# Editing a two-helix minibinder against an SRPBCC family protein

The target was an SRPBCC family protein, possibly a single domain of it: MGQQLPHLQISRLCKAMPEAVYDLLADLQSHLEWAGVRQTRDFHLASLEAPPGPAAVGTTFSSTGVIPMSRRRWSDRSTVSVADRPLKFEITTQARAGERNPMTAVYRHTYEISPAAGGSRVTYSLTQLSITNPMLRWALPGLGRMTWLMTPTYAGRGLRNLLALAEERDSPTLAVRPSSVVAGSPIHTEEM

The starting binder was a 64-residue minibinder: SKEAKLREMRAILKSWQKNFKKLRKVYFKAKKEGKASPALEELYETAKDFIALAKFMIKMVEEL

Computed backbone of the complex, before any changes:
């Protein structure tokens, strides 16, 4: 699968119907549940401020994350750029670290959902639209390459967690058993 | 492959650590003389953070 760096695309099958996957993505508050908490000792989202209810184009939200071995935090401000239920959900995120000469990066997260036998096919794309601070190129040569090498690990785990949660919530009961997705049912050690 | 990924990540990290030794000397000399600009301080702290993160990520990949 040839892709232009820094661009990454991962697809997985899911037993949940497209609407269930989409509705979870559009529920921005759920993002803490599937996108960050499973890595909590080291790297994780520390906070998320998002409006309740289904996100629409133009909806903004913000979050902070904790970087391992550091007292510094990253902050993110995100805007929903596509909200085409149940087929496509897209977020553009501006990430910042530092105050006076901040490093910034802009990422695009795209989820494309199509029907498939027994549920859905979900394709996640991550694109790094920009990263700033020219002195960092000197200090950290190959930063883009290092980021690309690390991204499939994070993107794959996040996608698996999202889809597992969607499958759980796409059941006849309204109750989501809090322990079944998060309680370390597998950190999904197998299946690829 | 996992091994190829780790080899490349370790090579990149090593280059960062080499540059960081130079940056650290420049930063602490400037700081001792009261001449460390906010931009230099942010560069030092950001490079330090990325080195720590890269070490963590390499460890995660090693443990897969």
């Amino acid at each position: 699968m040839g892709q232009q760096l820094p661009h990454l695309q991962i697809s997985r099958l899911c037993k949940a119907m497209p609407e269930a996957v989409y509705d979870l993505l559009a529920d921005l508050q759920s993002h803490l549940e599937w996108a960050g908490v499973r890595q909590t000792r080291d790297f994780h989202l520390a906070s998320l401020e998002a409006p309740p209810g289904p996100a629409a184009v133009g909806t903004t939200f913000s979050s902070t994350g904790v970087i391992p071995m550091s007292r510094r935090r990253w902050s993110d401000r995100s805007t929903v750029s596509v909200a085409d239920r149940p087929l496509k959900f897209e977020i553009t995120t501006q990430a910042r670290a530092g105050e006076r000469n901040p490093m910034t990066a802009v990422y695009r997260h795209t989820y494309e959902i199509s029907p498939a036998a027994g549920g859905s096919r979900v394709t996640y794309s991550l694109t790094q639209l920009s990263i700033t601070n020219p002195m960092l190129r000197w200090a950290l040569p190959g930063l883009g390459r290092m980021t690309w090498l690390m991204t499939p690990t994070y993107a794959g785990r996040g996608l698996r967690n999202l889809l597992a949660l969607a499958e759980e919530r796409d059941s006849p009961t309204l109750a989501v058993r809090p322990s079944s997705v998060v309680a370390g049912s597998p950190i999904h050690t197998e299946e690829m | 492959s996992k091994e190829a990924k780790l080899r490349e990540m370790r090579a990149i990290l090593k280059s960062w650590q080499k540059n960081f030794k130079k940056l650290r000397k420049v930063y602490f000399k400037a700081k001792k003389e009261g001449k460390a600009s906010p931009a230099l301080e942010e560069l030092y702290e950001t490079a330090k953070d990325f080195i720590a993160l890269a070490k963590f990520m390499i460890k995660m990949v090693e443990e897969l």

The site combined a largely nonpolar helical surface, including the target's W138, A139, M146 and M150, with loops around its P68, R72 and R100. The binder's first helix lay along the helical surface, with W16 against the target's L140, P141, L143 and M146. Its second helix reached the loops, placing E42, E45, T46 and D49 around the target's R72.

All structures and binding effects described here were computed, not measured.

## T46->V

The T46->V variant was predicted to associate far less readily than the starting design. In the binder's second helix, T46 had hydrogen-bonded to the target's R72 and rested against its L136. Valine is nearly the same size as threonine but has a methyl in place of the hydroxyl, so the lost hydrogen bond was a plausible cause. The variant could not be placed reliably on the target, however, leaving that explanation unconfirmed. The edit was dropped.

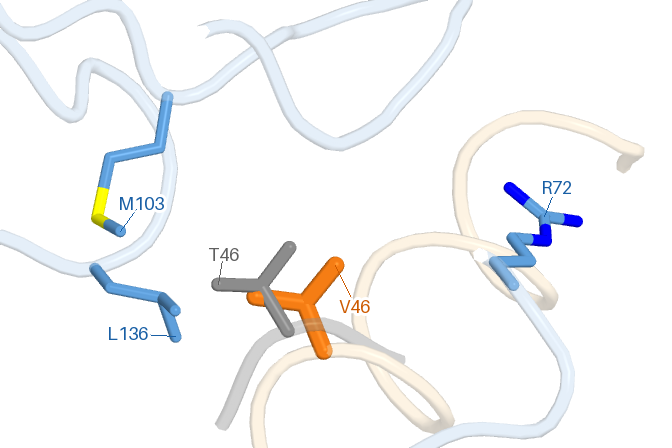
T46->V near the target's R72, M103 and L136, with the old side chain in gray, the new one in orange and target residues in blue. Here and below, any dashes link polar atoms that lie close in one sampled model; the discussion ignores those that don't recur across predictions.

## E42->H

With E42->H, the modelled binder held the target less firmly than the starting design did. E42, on the second helix, had formed a salt bridge with the target's R72 and touched G98. Histidine instead hydrogen-bonded to the backbone of the target's N101 and lay against P102 and M135. The binder's W16 also shifted, losing its hydrogen bond to the target's P141. The new contacts apparently did not repay these losses, and glutamate stayed.

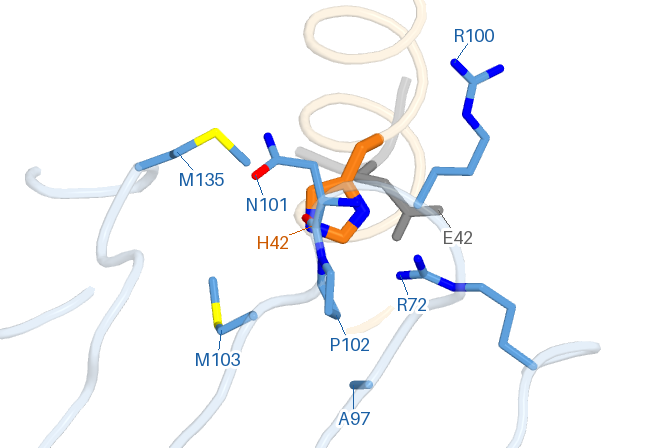
E42->H with the target's R72, R100, N101, P102 and M135.

## A47->T

A47->T probably bound more tightly than the starting design, according to the prediction. The small alanine on the second helix had only grazed the target's A139 and L140, whereas threonine settled against A139. Farther along, the binder's D49 gained contact with the target's I67, and its F56 with the target's T40 and F43. A modestly larger side chain may have filled spare room and seated the helix better. This variant became the best design so far.

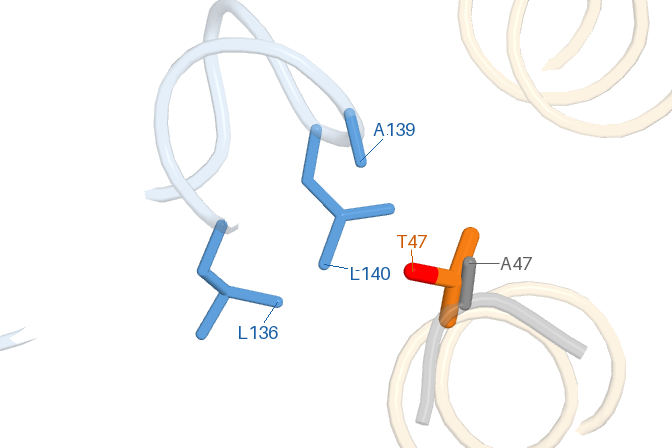
A47->T beside the target's L136, A139 and L140.

## T47->F

As for T47->F, predicted binding suffered relative to the best design so far. Phenylalanine reached the target's L140 as well as A139, but the binder's first helix lost ground: N19 gave up its hydrogen bond to the target's W138 backbone and its contact with A139, and L23 left W138. The ring may have been too bulky for a spot where both helices met the same target segment. Threonine was retained.

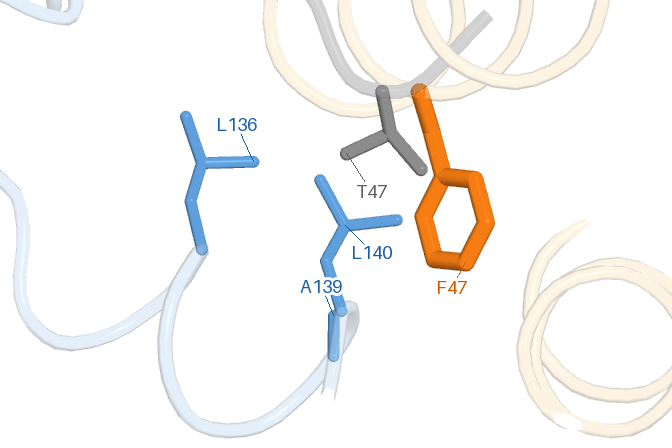
T47->F beside the target's L136, A139 and L140.

## D49->F/M60->K

In the D49->F/M60->K variant, computed recognition of the target was poorer than in the best design so far. Both positions lay on the second helix. D49 had made a hydrogen bond to the target's S70 and a salt bridge to R72; phenylalanine could make neither and lay against I67 and W74. M60 had rested on the target's T153 and Y154, while lysine made only glancing contact with the target's D42 and Y154. The binder's salt bridge from E42 to the target's R72 also vanished, although E45 formed one. Either edit could have been responsible, and neither was kept.

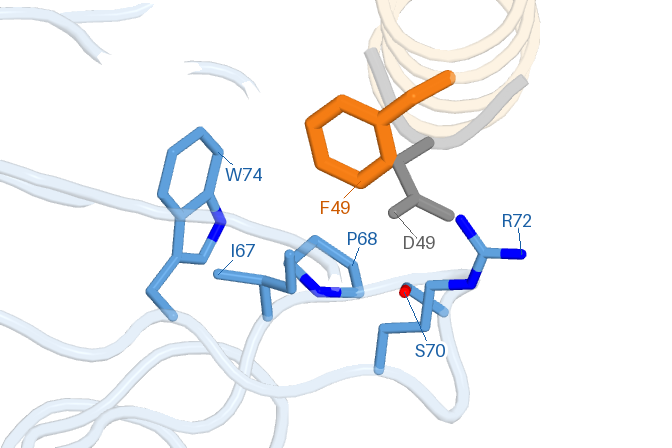
D49->F among the target's I67, P68, S70, R72 and W74.

## E45->T/L53->F

The E45->T/L53->F variant was expected to associate less readily than the best design so far. At binder position 45, threonine still touched and hydrogen-bonded to the target's R72, but removed a negative charge near it. Two turns along, phenylalanine kept the contacts of L53 with the target's F43 and P68 and added I67 and M150. Meanwhile the binder's E42, D49 and F56 each lost a contact. Crowding by the ring or weaker attraction to the arginine might have contributed, but the effects could not be separated. Both edits were set aside.

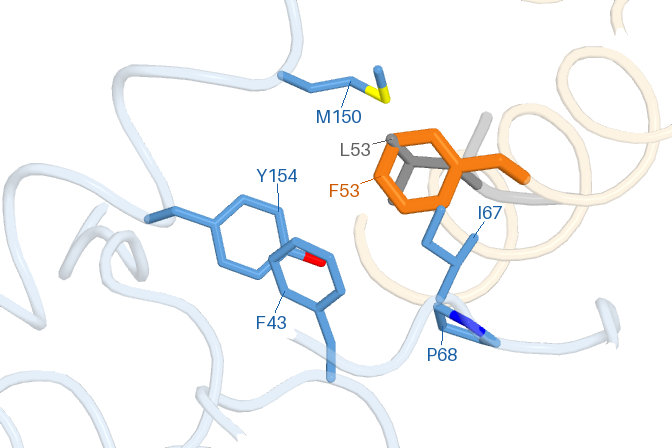
L53->F among the target's F43, I67, P68, M150 and Y154.

## E8->N/T47->K

With E8->N/T47->K, the binder was predicted to hold the target far less firmly than the best design so far. E8, on the first helix, had formed a salt bridge with the target's R145 and leaned on L149; the shorter, neutral asparagine hardly reached either. Lysine at binder position 47 touched the target's A139 and L140 and hydrogen-bonded to the A139 backbone, while the binder's N19 lost its backbone partners at W138 and A139. This echoed T47->F and suggested that large residues at 47 displaced N19, though the missing salt bridge could have mattered as much. The pair was discarded.

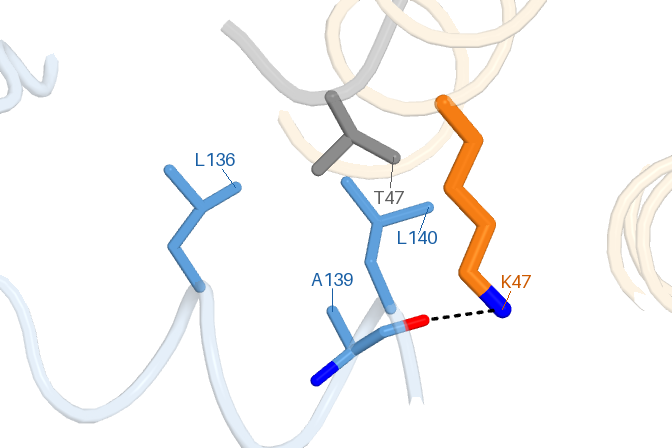
T47->K beside the target's L136, A139 and L140.

## A39->S

A39->S emerged from the modelling as probably tighter than the best design so far. The alanine, early in the second helix, had just brushed the target's N101, and serine made no lasting contact with the target. Elsewhere, the binder's L64 gained contact with the target's T153, and its E42 lost a hydrogen bond to the G98 backbone. These contacts did not explain the gain. The edit was carried forward alongside A47->T.

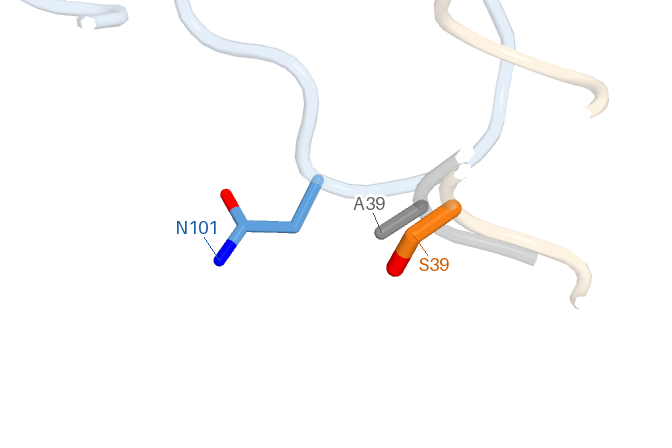
A39->S near the target's N101.

## F50->N/M57->W

For F50->N/M57->W, computed binding improved on the best design so far. Both edits were on the second helix. F50 had touched the target's W74, L140, L143 and M192, and the smaller asparagine kept only L140. M57 had rested on the target's F43, M150 and Y154; tryptophan retained all three, added M146 and T147, and hydrogen-bonded to Y154.

A broad ring with a hydrogen-bond donor plausibly suited this nonpolar patch edged by a tyrosine, but neither edit was tested alone, so the credit belonged to the pair. The binder's K5 also gained a hydrogen bond to the target's L149 backbone, and its S39 gained one to N101. Both edits joined the best design so far.

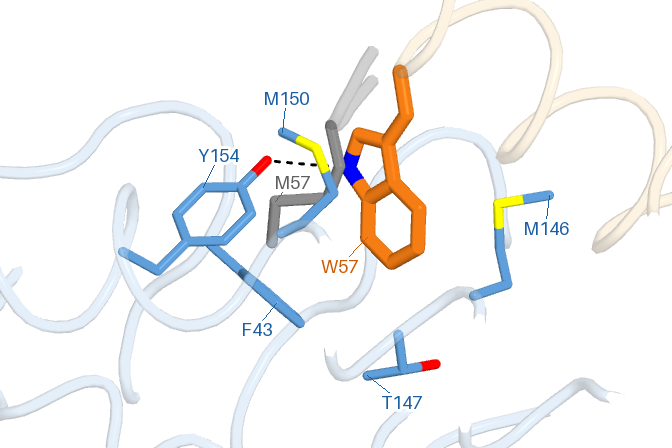
M57->W among the target's F43, M146, T147, M150 and Y154.

## E42->H on the updated binder

In this E42->H variant, predicted recognition was far poorer than in the best design so far. The binder's E42 by now had no salt bridge to the target's R72. Despite the like charge of the target's E99 nearby, it hydrogen-bonded to the backbone of E99, R100 and N101, and to the N101 side chain. Histidine merely touched N101 and M103, and the binder's P38 and S39 lost their hold on R100 and N101. A carboxylate can accept several hydrogen bonds at once, which likely explained why histidine was a costly substitute here. Glutamate again stayed.

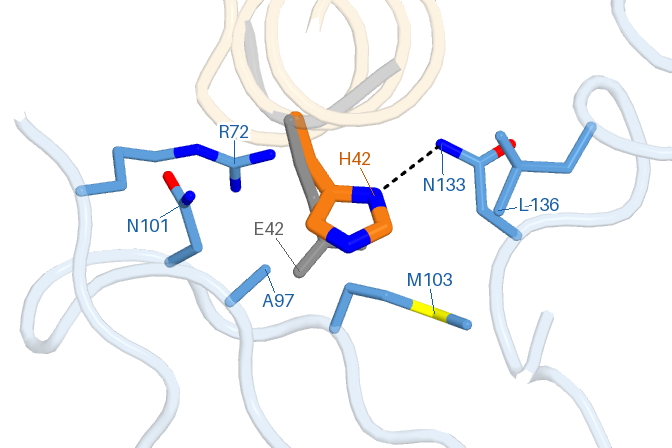
E42->H with the target's R72, A97, N101, M103, N133 and L136, the old binder laid onto the new pose.

## S39->N

The S39->N variant was computed to associate about as readily as the best design so far. The binder's S39 had hydrogen-bonded to the target's N101 through both backbone and side chain. Asparagine kept the backbone bond and traded the other for contact with R100. Either small polar residue seemed to suit this spot, and serine remained.

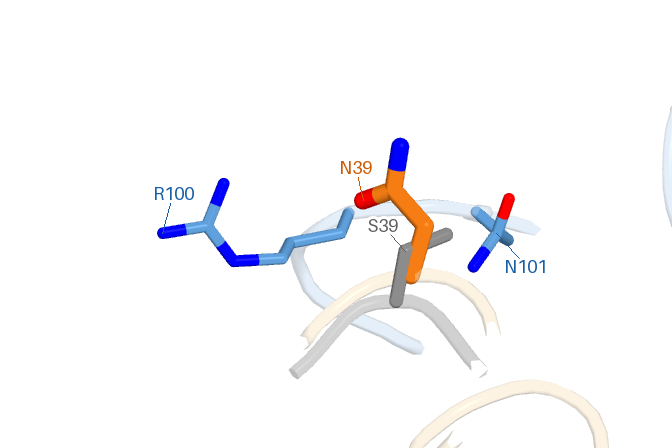
S39->N beside the target's R100 and N101.

## E42->D

With E42->D, the modelled binder held the target about as firmly as the best design so far. The shorter aspartate lost glutamate's backbone hydrogen bonds to the target's E99 and R100, but kept those to N101 and no longer sat close to the negative E99. The binder's S39 and D49 each lost a hydrogen bond too. The tie suggested that having a carboxylate at this loop mattered more than its exact reach. The edit was not adopted.

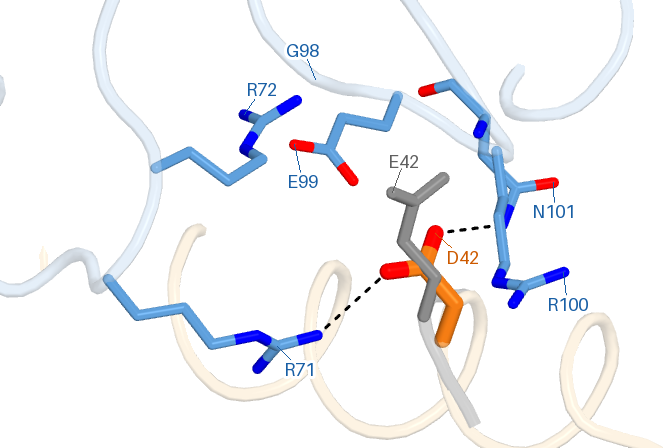
E42->D with the target's R71, R72, G98, E99, R100 and N101.

## I12->L

I12->L was probably indistinguishable from the best design so far in predicted binding. On the first helix, isoleucine had lain against the target's R145 and M146, and leucine lay against G142 and M146. The two have the same size and similar hydrophobicity, and the surface apparently accepted either branching pattern. Isoleucine was kept.

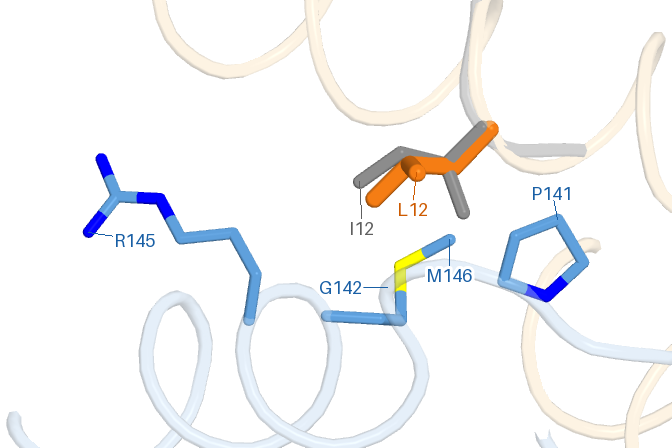
I12->L beside the target's P141, G142, R145 and M146.

## E42->I/L53->V

Turning to E42->I/L53->V, predicted binding fell below that of the best design so far. Isoleucine touched the target's N101 and P102 but could make none of glutamate's side-chain hydrogen bonds, and the binder's P38 and S39 again lost their contacts with R100 and N101. Valine at binder position 53 kept leucine's contact with the target's P68 and added F43. Given the histidine results, the missing carboxylate was the likelier cause, although valine could not be cleared. Neither edit was retained.

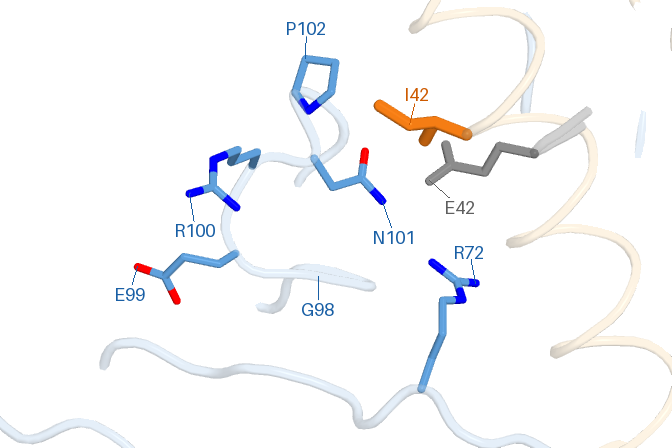
E42->I with the target's R72, G98, E99, R100, N101 and P102.

## K5->I/N19->F

In the K5->I/N19->F variant, computed recognition was far poorer than in the best design so far. Both edits put nonpolar side chains on the first helix. K5 had hydrogen-bonded to the backbone of the target's L149, and N19 to that of W138 and A139. The replacements touched those same residues without the bonds. The binder's W16 also lost contact with the target's P141, and its L23 with W138. Exposed backbone groups need polar partners even on a greasy surface, which may have explained the drop, though the share of each edit was unknown. Both were dropped.

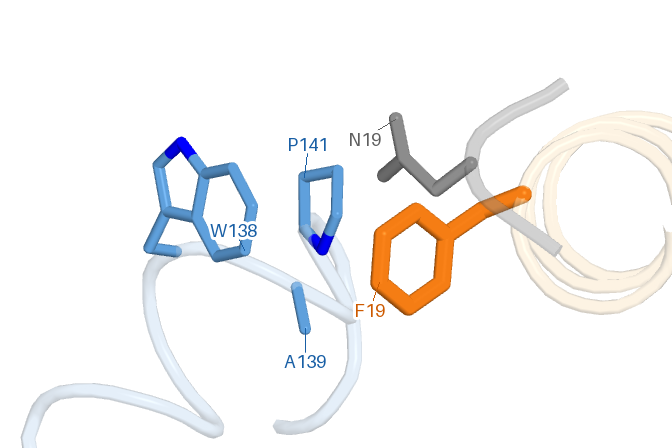
N19->F beside the target's W138, A139 and P141.

## The best design overall

The best design carried A39->S, A47->T, F50->N and M57->W. It was predicted to bind far better than the starting design, and its interface was modelled with confidence.

Its sequence was: SKEAKLREMRAILKSWQKNFKKLRKVYFKAKKEGKASPSLEELYETTKDNIALAKFWIKMVEEL

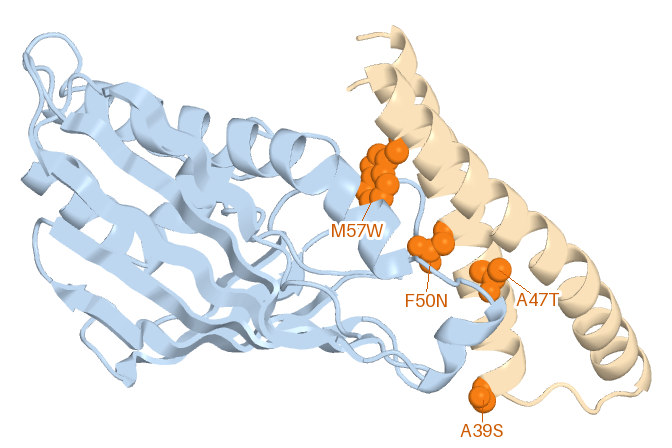
The whole final complex, with the target in pale blue, the binder in pale orange and the side chains that differ from the start as orange spheres.

## What this target wants from a binder

The predictions favored nonpolar contact with the target's helical surface, supported by well-placed polar groups. On the binder's first helix, M9, W16 and L23, none of them varied, supplied that contact along with isoleucine or leucine at 12. K5 and N19 bonded to the target's backbone and E8 paired with its R145, though these were only tested in double edits.

On the second helix, the predictions favored serine or asparagine at 39, glutamate or aspartate at 42 for the target's N101 loop, and threonine at 46 for its R72. Threonine at 47 outperformed both alanine and phenylalanine. The binder's W57, favored together with N50, covered the target's M150 and Y154, while D49, L53 and F56 met the target's loop from P68 to S70.

The predictions argued against bulk at binder position 47, loss of the carboxylate at 42, and trading hydrogen-bonding side chains for nonpolar ones, even when the replacement touched more of the target.